A nanobody against bacterial adenylyl-sulfate kinase

The starting design was a nanobody that sat against a largely helical face of its target, a bacterial adenylyl-sulfate kinase. Every structure and outcome here is a computational prediction, and none comes from an assay.

The target: MDQKSPNVKWHSYELGGLQQSGQWDYSGCIVWLTGLPASGKSSIAASLHRQLQAGGVRTTVLDGDNLRHGLNRDLGFSSEDRRENVRRTAEVAGLFAGSGSIAIAALVSPLEADRALARAIAAPLPYVEVYVNCPLAICEQRDPKGLYSKARRGEIPLFTGISAPYEKPLAPELELFSGEGDAETAAEAVIRCLQQRGIIAKQV

The starting nanobody: EVQLVESGGGLVQAGESLRLSCAASGSIADALLVGWYRQPPGKQREGVAAIIVGLPDVYAESVKGRFAISKANAKNTVYLQMNSLRPEDTAVYYCKVLKGTNDYWGQGTQVTVSS

The predicted pose of the binder on its target:
């Protein structure tokens, strides 16, 4: 089956070692990471996944790039396809949250209207939008996959931040300032947010 | 264009089993998602079970271990085996197929579980 979105690479999410930090109480929910390409969404998702697993929490990671190899393999980067990418991911996140998992969605999801649709689809499940705020200049300097370079040379059309817009979230449950600290510290902030909202309770 | 027709609903007693079928008018072999949803009386529609390309099969927490989803591509049919039914499983059950960029829904079939 053909993939419509070229230049999308798979992100591996390893299961960590069996270093349990206890058995946490938790309920199913959706954690939605949004931000520019190369803002650190996948690294934060990976660290969050590992830290939650250490507490015995089931997680499902829905990485936007990985989904474009399967569920979303027929979608490109037009506005219509970006909306459908978000819509499908939100529906599937809701299914996994309804199964008792913490579903971690890591997508650029550049448009506020599309993120609002995702939130509406997930209702009434617990939903935490996390804005990974990394300035474009820093994302472009990082350029870990060389995609900003290619976009600047015109080799990738409709690249978010270069030739397609990114709209800053108006009211995220959590804003992370990427470009300082590491992904592990960012994931800890997400976990504290989940605790404050009553989604997770670490045991003594 | 795919039309979906659910069947197999009805009135049963708690602890009994039912098997729902969803017959598709076209191929489901290339479907990106096939699933069952339900709408309990006075509540919003909720996901029950799904088969998703590239992801594990998923079951709502309330049905895990009791329900089993399957599809028979040769028959263009999606099934939901429902065992150990409870009054809380009472709902209209809907079949869904995602093919290409389109969601297709069936008309629904009523399942009523009496205690």
């Amino acid at each position: 089956m053909d993939q419509k979105s070229p230049n999308v690479k798979w992100h591996s999410y390893e299961l960590g070692g069996l270093q349990q930090s206890g058995q946490w109480d938790y309920s199913g929910c959706i954690v939605w990471l949004t931000g520019l390409p190369a803002s650190g969404k996948s690294s934060i998702a990976a660290s969050l996944h590992r830290q939650l697993q250490a507490g015995g929490v089931r997680t499902t990671v829905l990485d936007g790039d990985n989904l474009r190899h399967g569920l979303n393999r027929d979608l490109g980067f037009s506005s219509e396809d970006r909306r459908e990418n978000v819509r499908r991911t939100a529906e599937v996140a809701g299914l996994f949250a309804g199964s008792g998992s913490i579903a971690i969605a890591a997508l650029v999801s550049p448009l506020e209207a599309d993120r609002a649709l995702a939130r509406a689809i997930a209702a009434p499940l617990p939903y935490v939008e996390v804005y990974v705020n990394c300035p474009l200049a820093i994302c472009e300097q990082r350029d870990p996959k060389g995609l900003y370079s290619k976009a600047r040379r015109g080799e990738i059309p409709l690249f978010t931040g270069i030739s397609a817009p990114y709209e800053k979230p108006l009211a995220p449950e959590l804003e992370l300032f990427s470009g300082e600290g590491d992904a592990e510290t960012a994931a800890e902030a997400v976990i504290r947010c989940l605790q404050q909202r009553g989604i997770i309770a670490k045991q003594v | 264009e795919v039309q979906l027709v659910e069947s197999g609903g009805g009135l049963v007693q708690a602890g009994e089993s039912l098997r729902l079928s969803c017959a598709a008018s076209g191929s489901i072999a290339d479907a990106l998602l096939v699933g069952w949803y339900r709408q309990p009386p006075g509540k919003q529609r909720e996901g029950v079970a799904a088969i998703i390309v590239g992801l594990p099969d998923v079951y709502a927490e309330s049905v895990k271990g009791r329900f089993a989803i399957s599809k028979a591509n040769a028959k263009n049919t999606v099934y939901l085996q429902m065992n150990s039914l409870r009054p809380e499983d009472t709902a209209v059950y809907y079949c869904k197929v995602l093919k290409g960029t389109n969601d297709y829904w069936g008309q629904g079939t009523q399942v009523t579980v009496s205690s």

Residues are numbered sequentially along each chain, without an antibody numbering scheme. The nanobody's CDR2 covered a hydrophobic patch: I52 lay against the target's L71, V92 and F96, L55 against L62 and F96, and V58 against L95 and F96. CDR3 faced a charged stretch of helix, where the binder's K96 and D103 formed salt bridges with the target's E91 and R87, and its L98 rested on R88. At the edge, framework residue E61 made a backbone hydrogen bond with the target's G98. Each mutant was compared with the baseline, the best design up to that point.

We begin with L32V and T101E, after which modelled binding fell sharply. In CDR1, L32 had rested on the target's L71, while T101 in CDR3 grazed a region including D74 and E84. The mutant could not be placed reliably. A shorter side chain may have lost its reach, or the new acid may have been repelled.

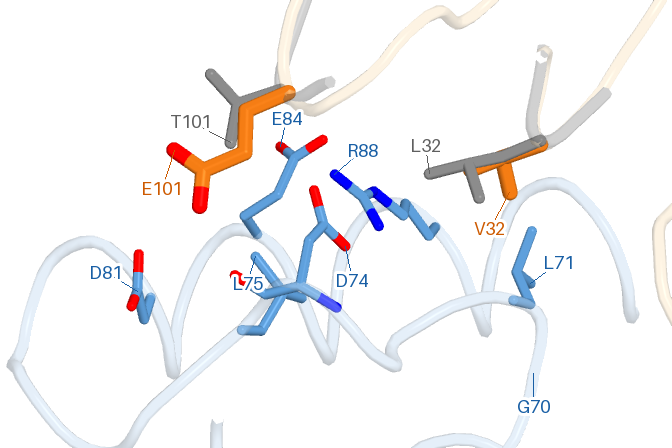
T101E and L32V, laid onto the baseline pose near the target's L71, D74 and E84, with old side chains gray, new ones orange and target residues blue. In every panel, a dashed line is a polar contact in that particular model; the discussion ignores those that don't recur across predictions.

With I52W and G100D, the complex was predicted to form far less readily. The binder's I52 had sat within the hydrophobic patch, and its G100 had hydrogen-bonded through the backbone to the target's R88. No dependable pose emerged. Tryptophan may have been too bulky, and aspartate may have restricted a loop that glycine left flexible.

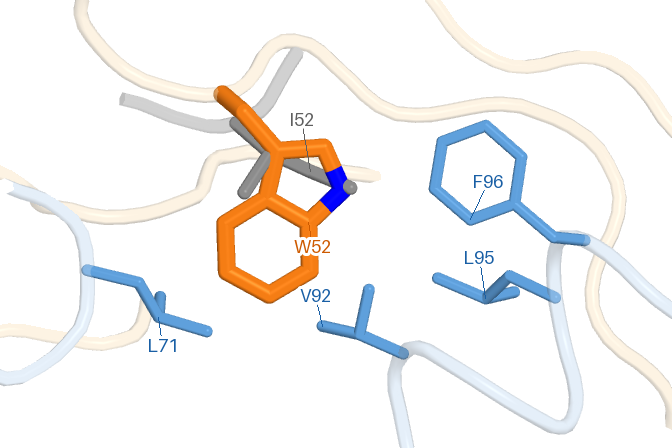
I52W, laid onto the baseline pose beside the target's L71, V92, L95 and F96.

D30S with L98H was expected to make the binder stick much less tightly. D30, in CDR1, had only brushed the target's R73, whereas L98 had lain against R88. The new arrangement was uncertain, but a polar ring might suit arginine's hydrocarbon stem less well than leucine does.

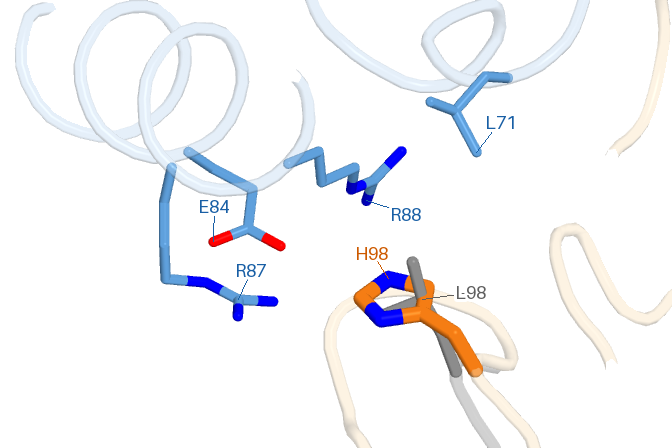
L98H beside the target's R87 and R88.

Following L32I and I52A, the nanobody was predicted to bind more weakly. Both original residues had touched the target's L71, and I52 also reached V92 and F96. Alanine would leave much of that surface uncovered, though without a trustworthy pose this remains an inference.

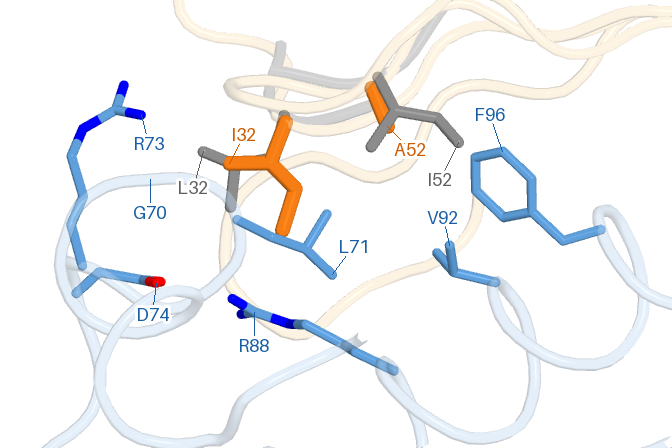
L32I and I52A near the target's L71, V92 and F96.

For D30G and V58L, the prediction was a large loss of affinity, and the model settled on no clear pose. D30 had been peripheral, but V58 had fitted against the target's L95 and F96. Leucine is longer and branches farther from the backbone, so it may have fitted poorly despite being just as hydrophobic.

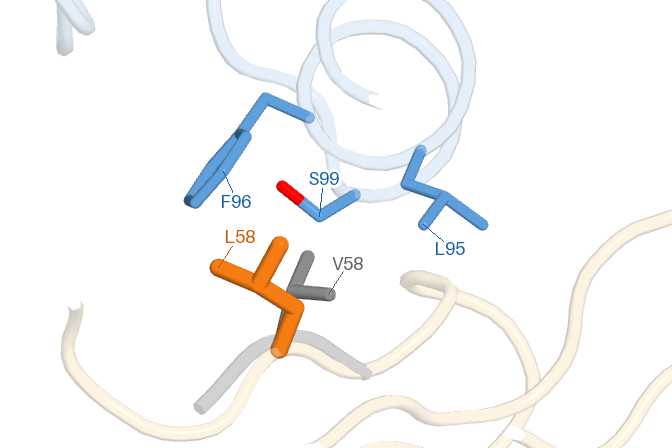
V58L, laid onto the baseline pose by the target's L95, F96 and S99.

D30S and L55F made for a much better predicted binder, and both were carried into a new baseline. S30 made no lasting contact. F55 kept leucine's contacts with the target's L62 and F96 and extended to T60, L67 and V92, suggesting that the ring filled a hollow that leucine only partly occupied. The binder's E61 also gained a salt bridge with R58, and T101 settled against E84. F55 is the likelier cause, although it was not tested alone.

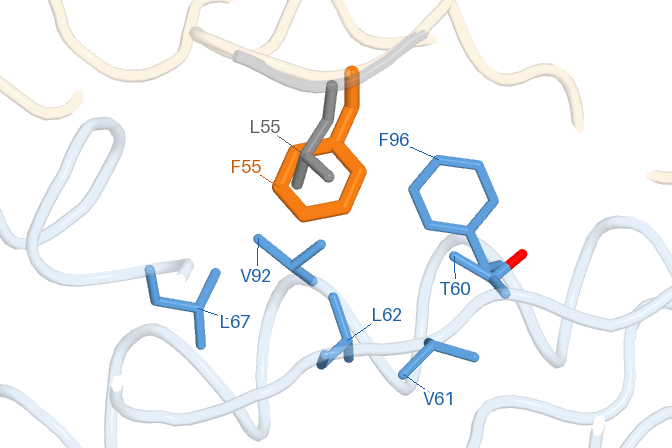
L55F among the target's T60, L62, L67, V92 and F96.

After V53F and D103S, modelled binding went down. In CDR2, F53 lay on the target's G70 just as valine had, so the extra bulk found no new partner. S103 kept only a hydrogen bond to R87 where aspartate had made a salt bridge, and F55 lost touch with V92. New contacts from the binder's Y37 and K96 to the target's E91 apparently did not compensate.

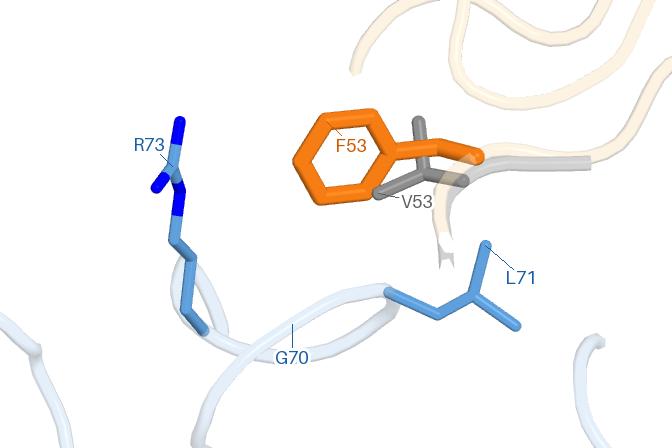
V53F near the target's G70, L71 and R73.

With Y59F and N102G, the complex was predicted to form more readily, and this mutant became the baseline. Position 59, in CDR2, only skimmed the target's S99 before and after, and position 102, in CDR3, had no steady partner. The binder even lost the G100 hydrogen bond to R88 and the T101 contact with E84. The contacts do not explain this gain.

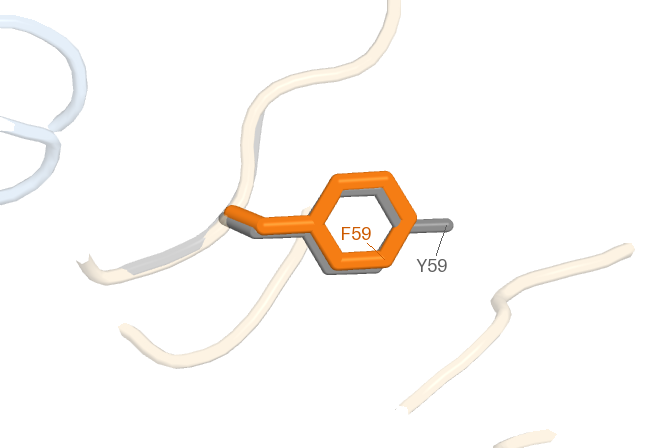
Y59F, with no target residue close enough to be drawn.

L33F with F55L was expected to make the binder stick far less tightly. The nanobody shifted to a different pose. In CDR1, L33 had grazed the target's V92 and L95, but F33 lay on E112, A113 and A116, while L55 left the hydrophobic hollow for R119. Leucine at 55 had supported the original pose in the starting design, so its return alone may not explain the move.

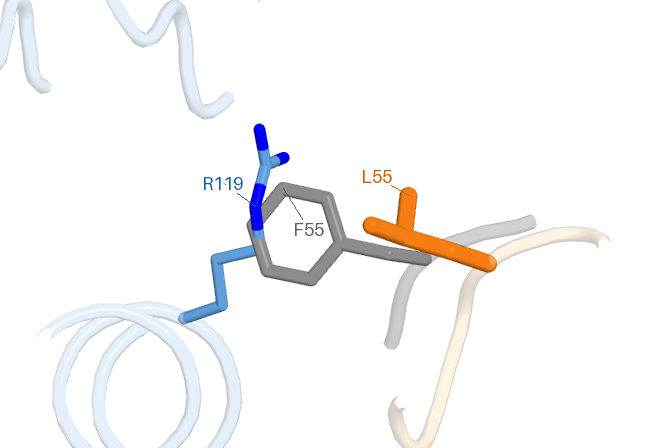
F55L near the target's R119, with the old binder laid onto the new pose.

Following F59L and K96L, the nanobody was predicted to bind more strongly, and both mutations joined the baseline. L59 still only skimmed the target's S99. The binder's K96 had paired with E91 but also sat near the positive R87, whereas L96 had no steady contact. An unfavorable approach between the binder's D103 and the target's E91 disappeared too. Relief from repulsion may have outweighed the lost salt bridge.

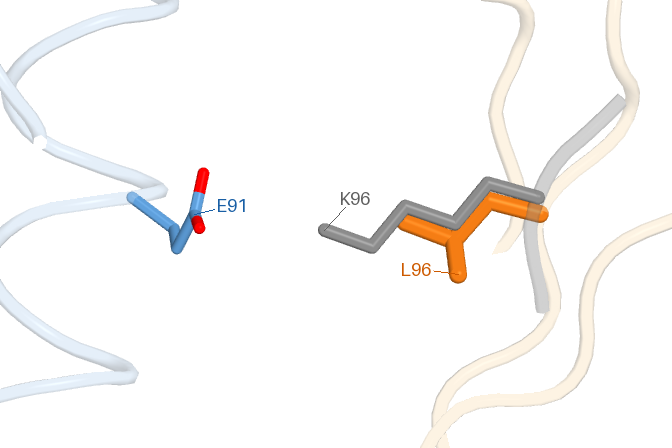
K96L near the target's E91.

For V58L and K99Q, the prediction was a steep loss of affinity. The binder's residue 99 hardly touched R88 in either form. L58 kept the target's L95 and F96 and added S99, but I52 came away from F96. Leucine may have wedged the surfaces apart, which would fit its earlier showing, although both times it had a partner mutation.

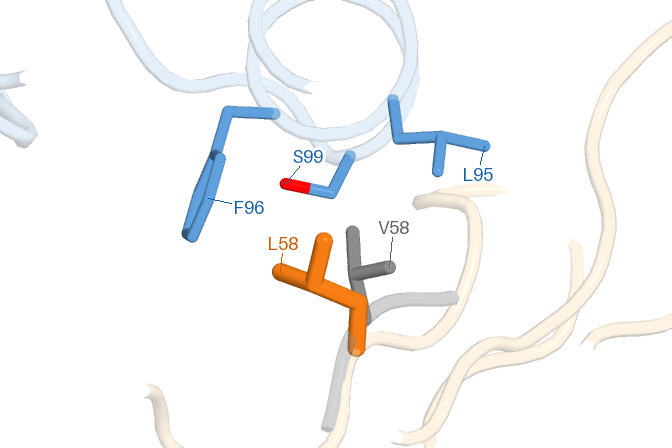
V58L against the target's L95, F96 and S99.

S30Y and G100L made for a much worse predicted binder, with no reliable pose. The binder's S30 had been at the fringe near the target's R73, and its G100 near D74 and R88. Large, mostly nonpolar side chains may have been hard to accommodate along this charged rim.

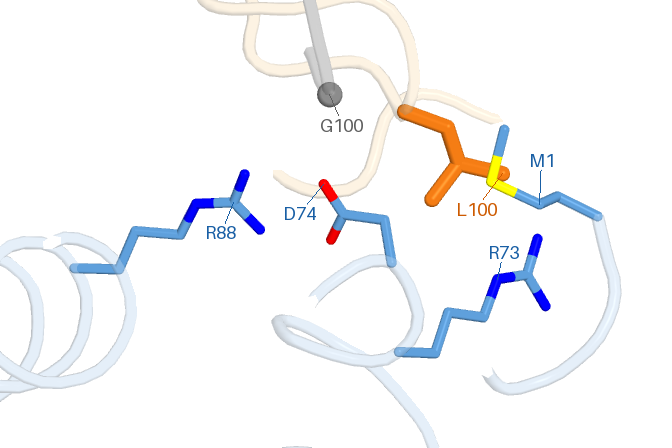
G100L near the target's R73, D74 and R88.

After L59F and L98V, modelled binding declined. Restoring phenylalanine at 59 left the faint contact with the target's S99 unchanged. The shorter V98, however, scarcely reached R88, on which leucine had rested, suggesting that length matters here.

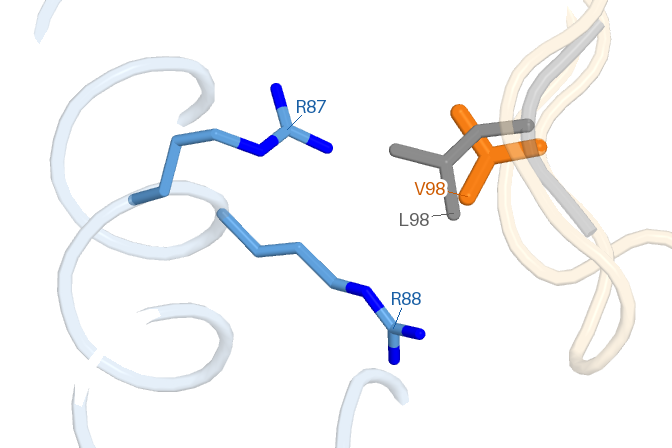
L98V beside the target's R87 and R88.

With I52P and V58A, the complex was predicted to form much less readily and could not be modelled with confidence. I52 had covered the target's V92 and F96, and V58 had covered L95 and F96. Both mutations removed hydrophobic bulk from the center of the interface, and proline may also have distorted CDR2.

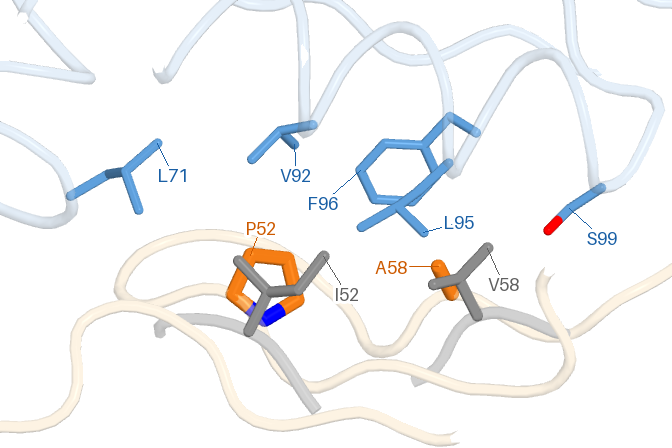
I52P and V58A by the target's V92, L95 and F96.

F55V with L98Y was expected to make the binder stick far less tightly, again without a clear pose. Valine probably could not fill the hollow that F55 occupied among the target's T60, L62, L67 and F96. Tyrosine may also have been too large for leucine's place on R88.

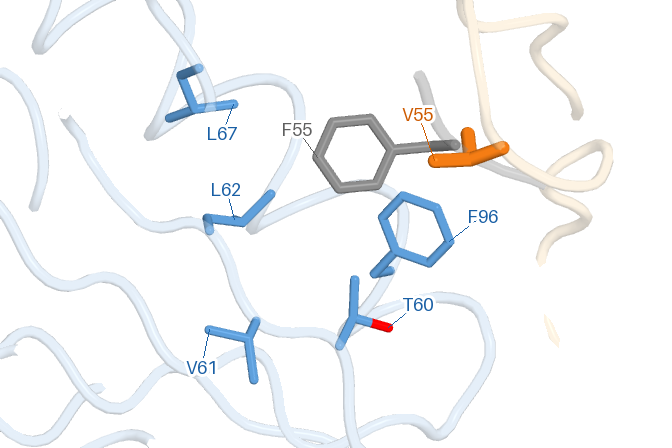
F55V, laid onto the baseline pose among the target's T60, L62, L67 and F96.

Following K99H and G100T, the nanobody was predicted to bind about as strongly as before, and the baseline stayed. H99 grazed the target's R88 as lysine had, while T100 came to rest on D74, which glycine had only approached. So the binder's position 100 did not strictly need glycine, but the added contact brought no evident benefit.

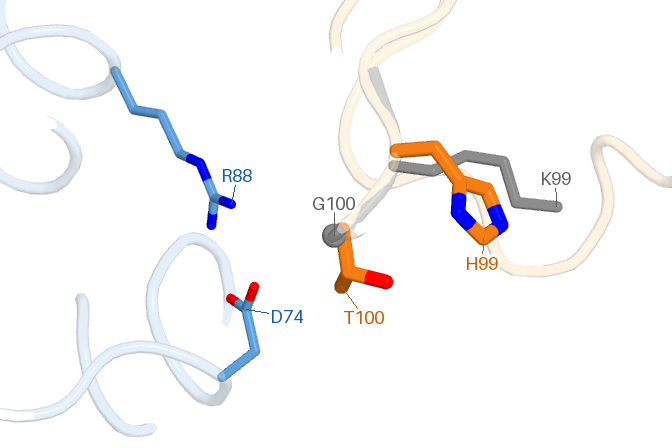
G100T and K99H near the target's D74 and R88.

For L98F and D103R, the prediction was a large drop in affinity. F98 left the target's R88 and only brushed R87. R103 gained a salt bridge with E91, but put a positive charge beside R87, aspartate's former partner. The binder's G100 regained its hydrogen bond to R88, while I52 lost F96. The new polar contacts apparently could not repay the lost packing and the repulsion.

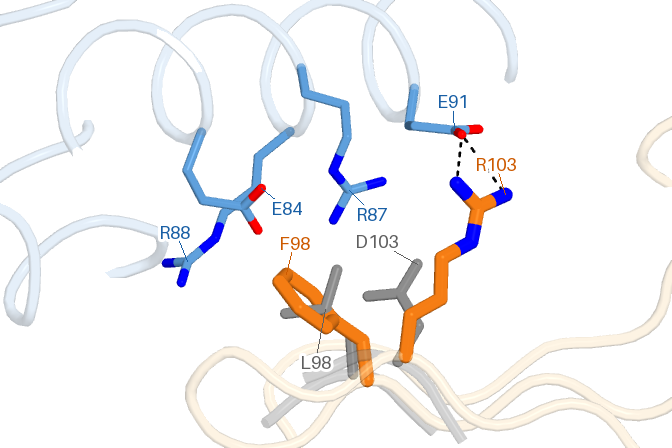
D103R and L98F near the target's R87, R88 and E91.

L98K and D103G made for a far worse predicted binder, and its placement was uncertain. Lysine would bring a positive charge to the target's R88, where leucine had lain, and glycine could not keep the salt bridge with R87. Either could have hurt.

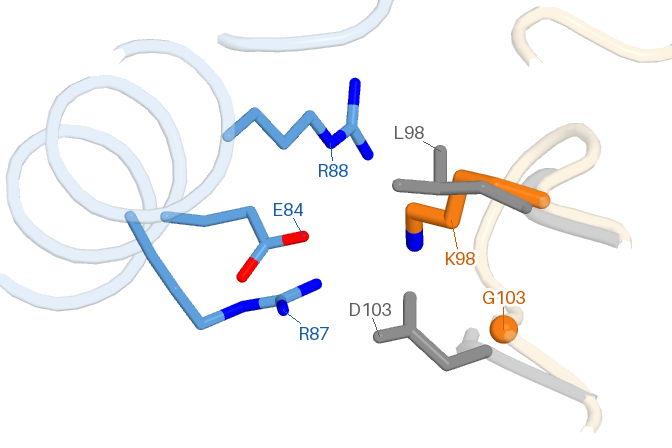
L98K and D103G, laid onto the baseline pose near the target's E84, R87 and R88.

The best design overall carried D30S, L55F, Y59L, K96L and N102G. It had a confidently modelled interface and was predicted to bind far better than the start.

Its sequence: EVQLVESGGGLVQAGESLRLSCAASGSIASALLVGWYRQPPGKQREGVAAIIVGFPDVLAESVKGRFAISKANAKNTVYLQMNSLRPEDTAVYYCLVLKGTGDYWGQGTQVTVSS

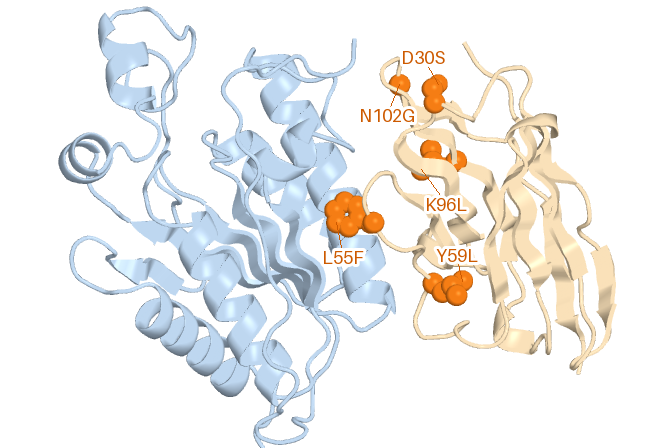
The whole final complex, with the target pale blue, the binder pale orange and the side chains that differ from the start as orange spheres.

So what does this target want? The predictions favor a closely fitted hydrophobic CDR2 around the target's F96: phenylalanine at 55 reaching toward T60, L62 and L67, isoleucine at 52 on V92, and valine at 58 on L95. Around that center, the best design kept L32 on the target's L71, Y37 on L95, V53 on G70, and E61 paired with R58. In CDR3, the predictions favor leucine at 98 against the target's R88, aspartate at 103 opposite R87, and perhaps an uncharged residue at 96.

They disfavor shrinking or enlarging the binder's residues 52 and 58, shrinking 55, replacing L98, or bringing positive charge toward the target's R87 and R88. Because the mutations came in pairs, each of these preferences is an inference, and an added contact did not by itself mean better predicted binding.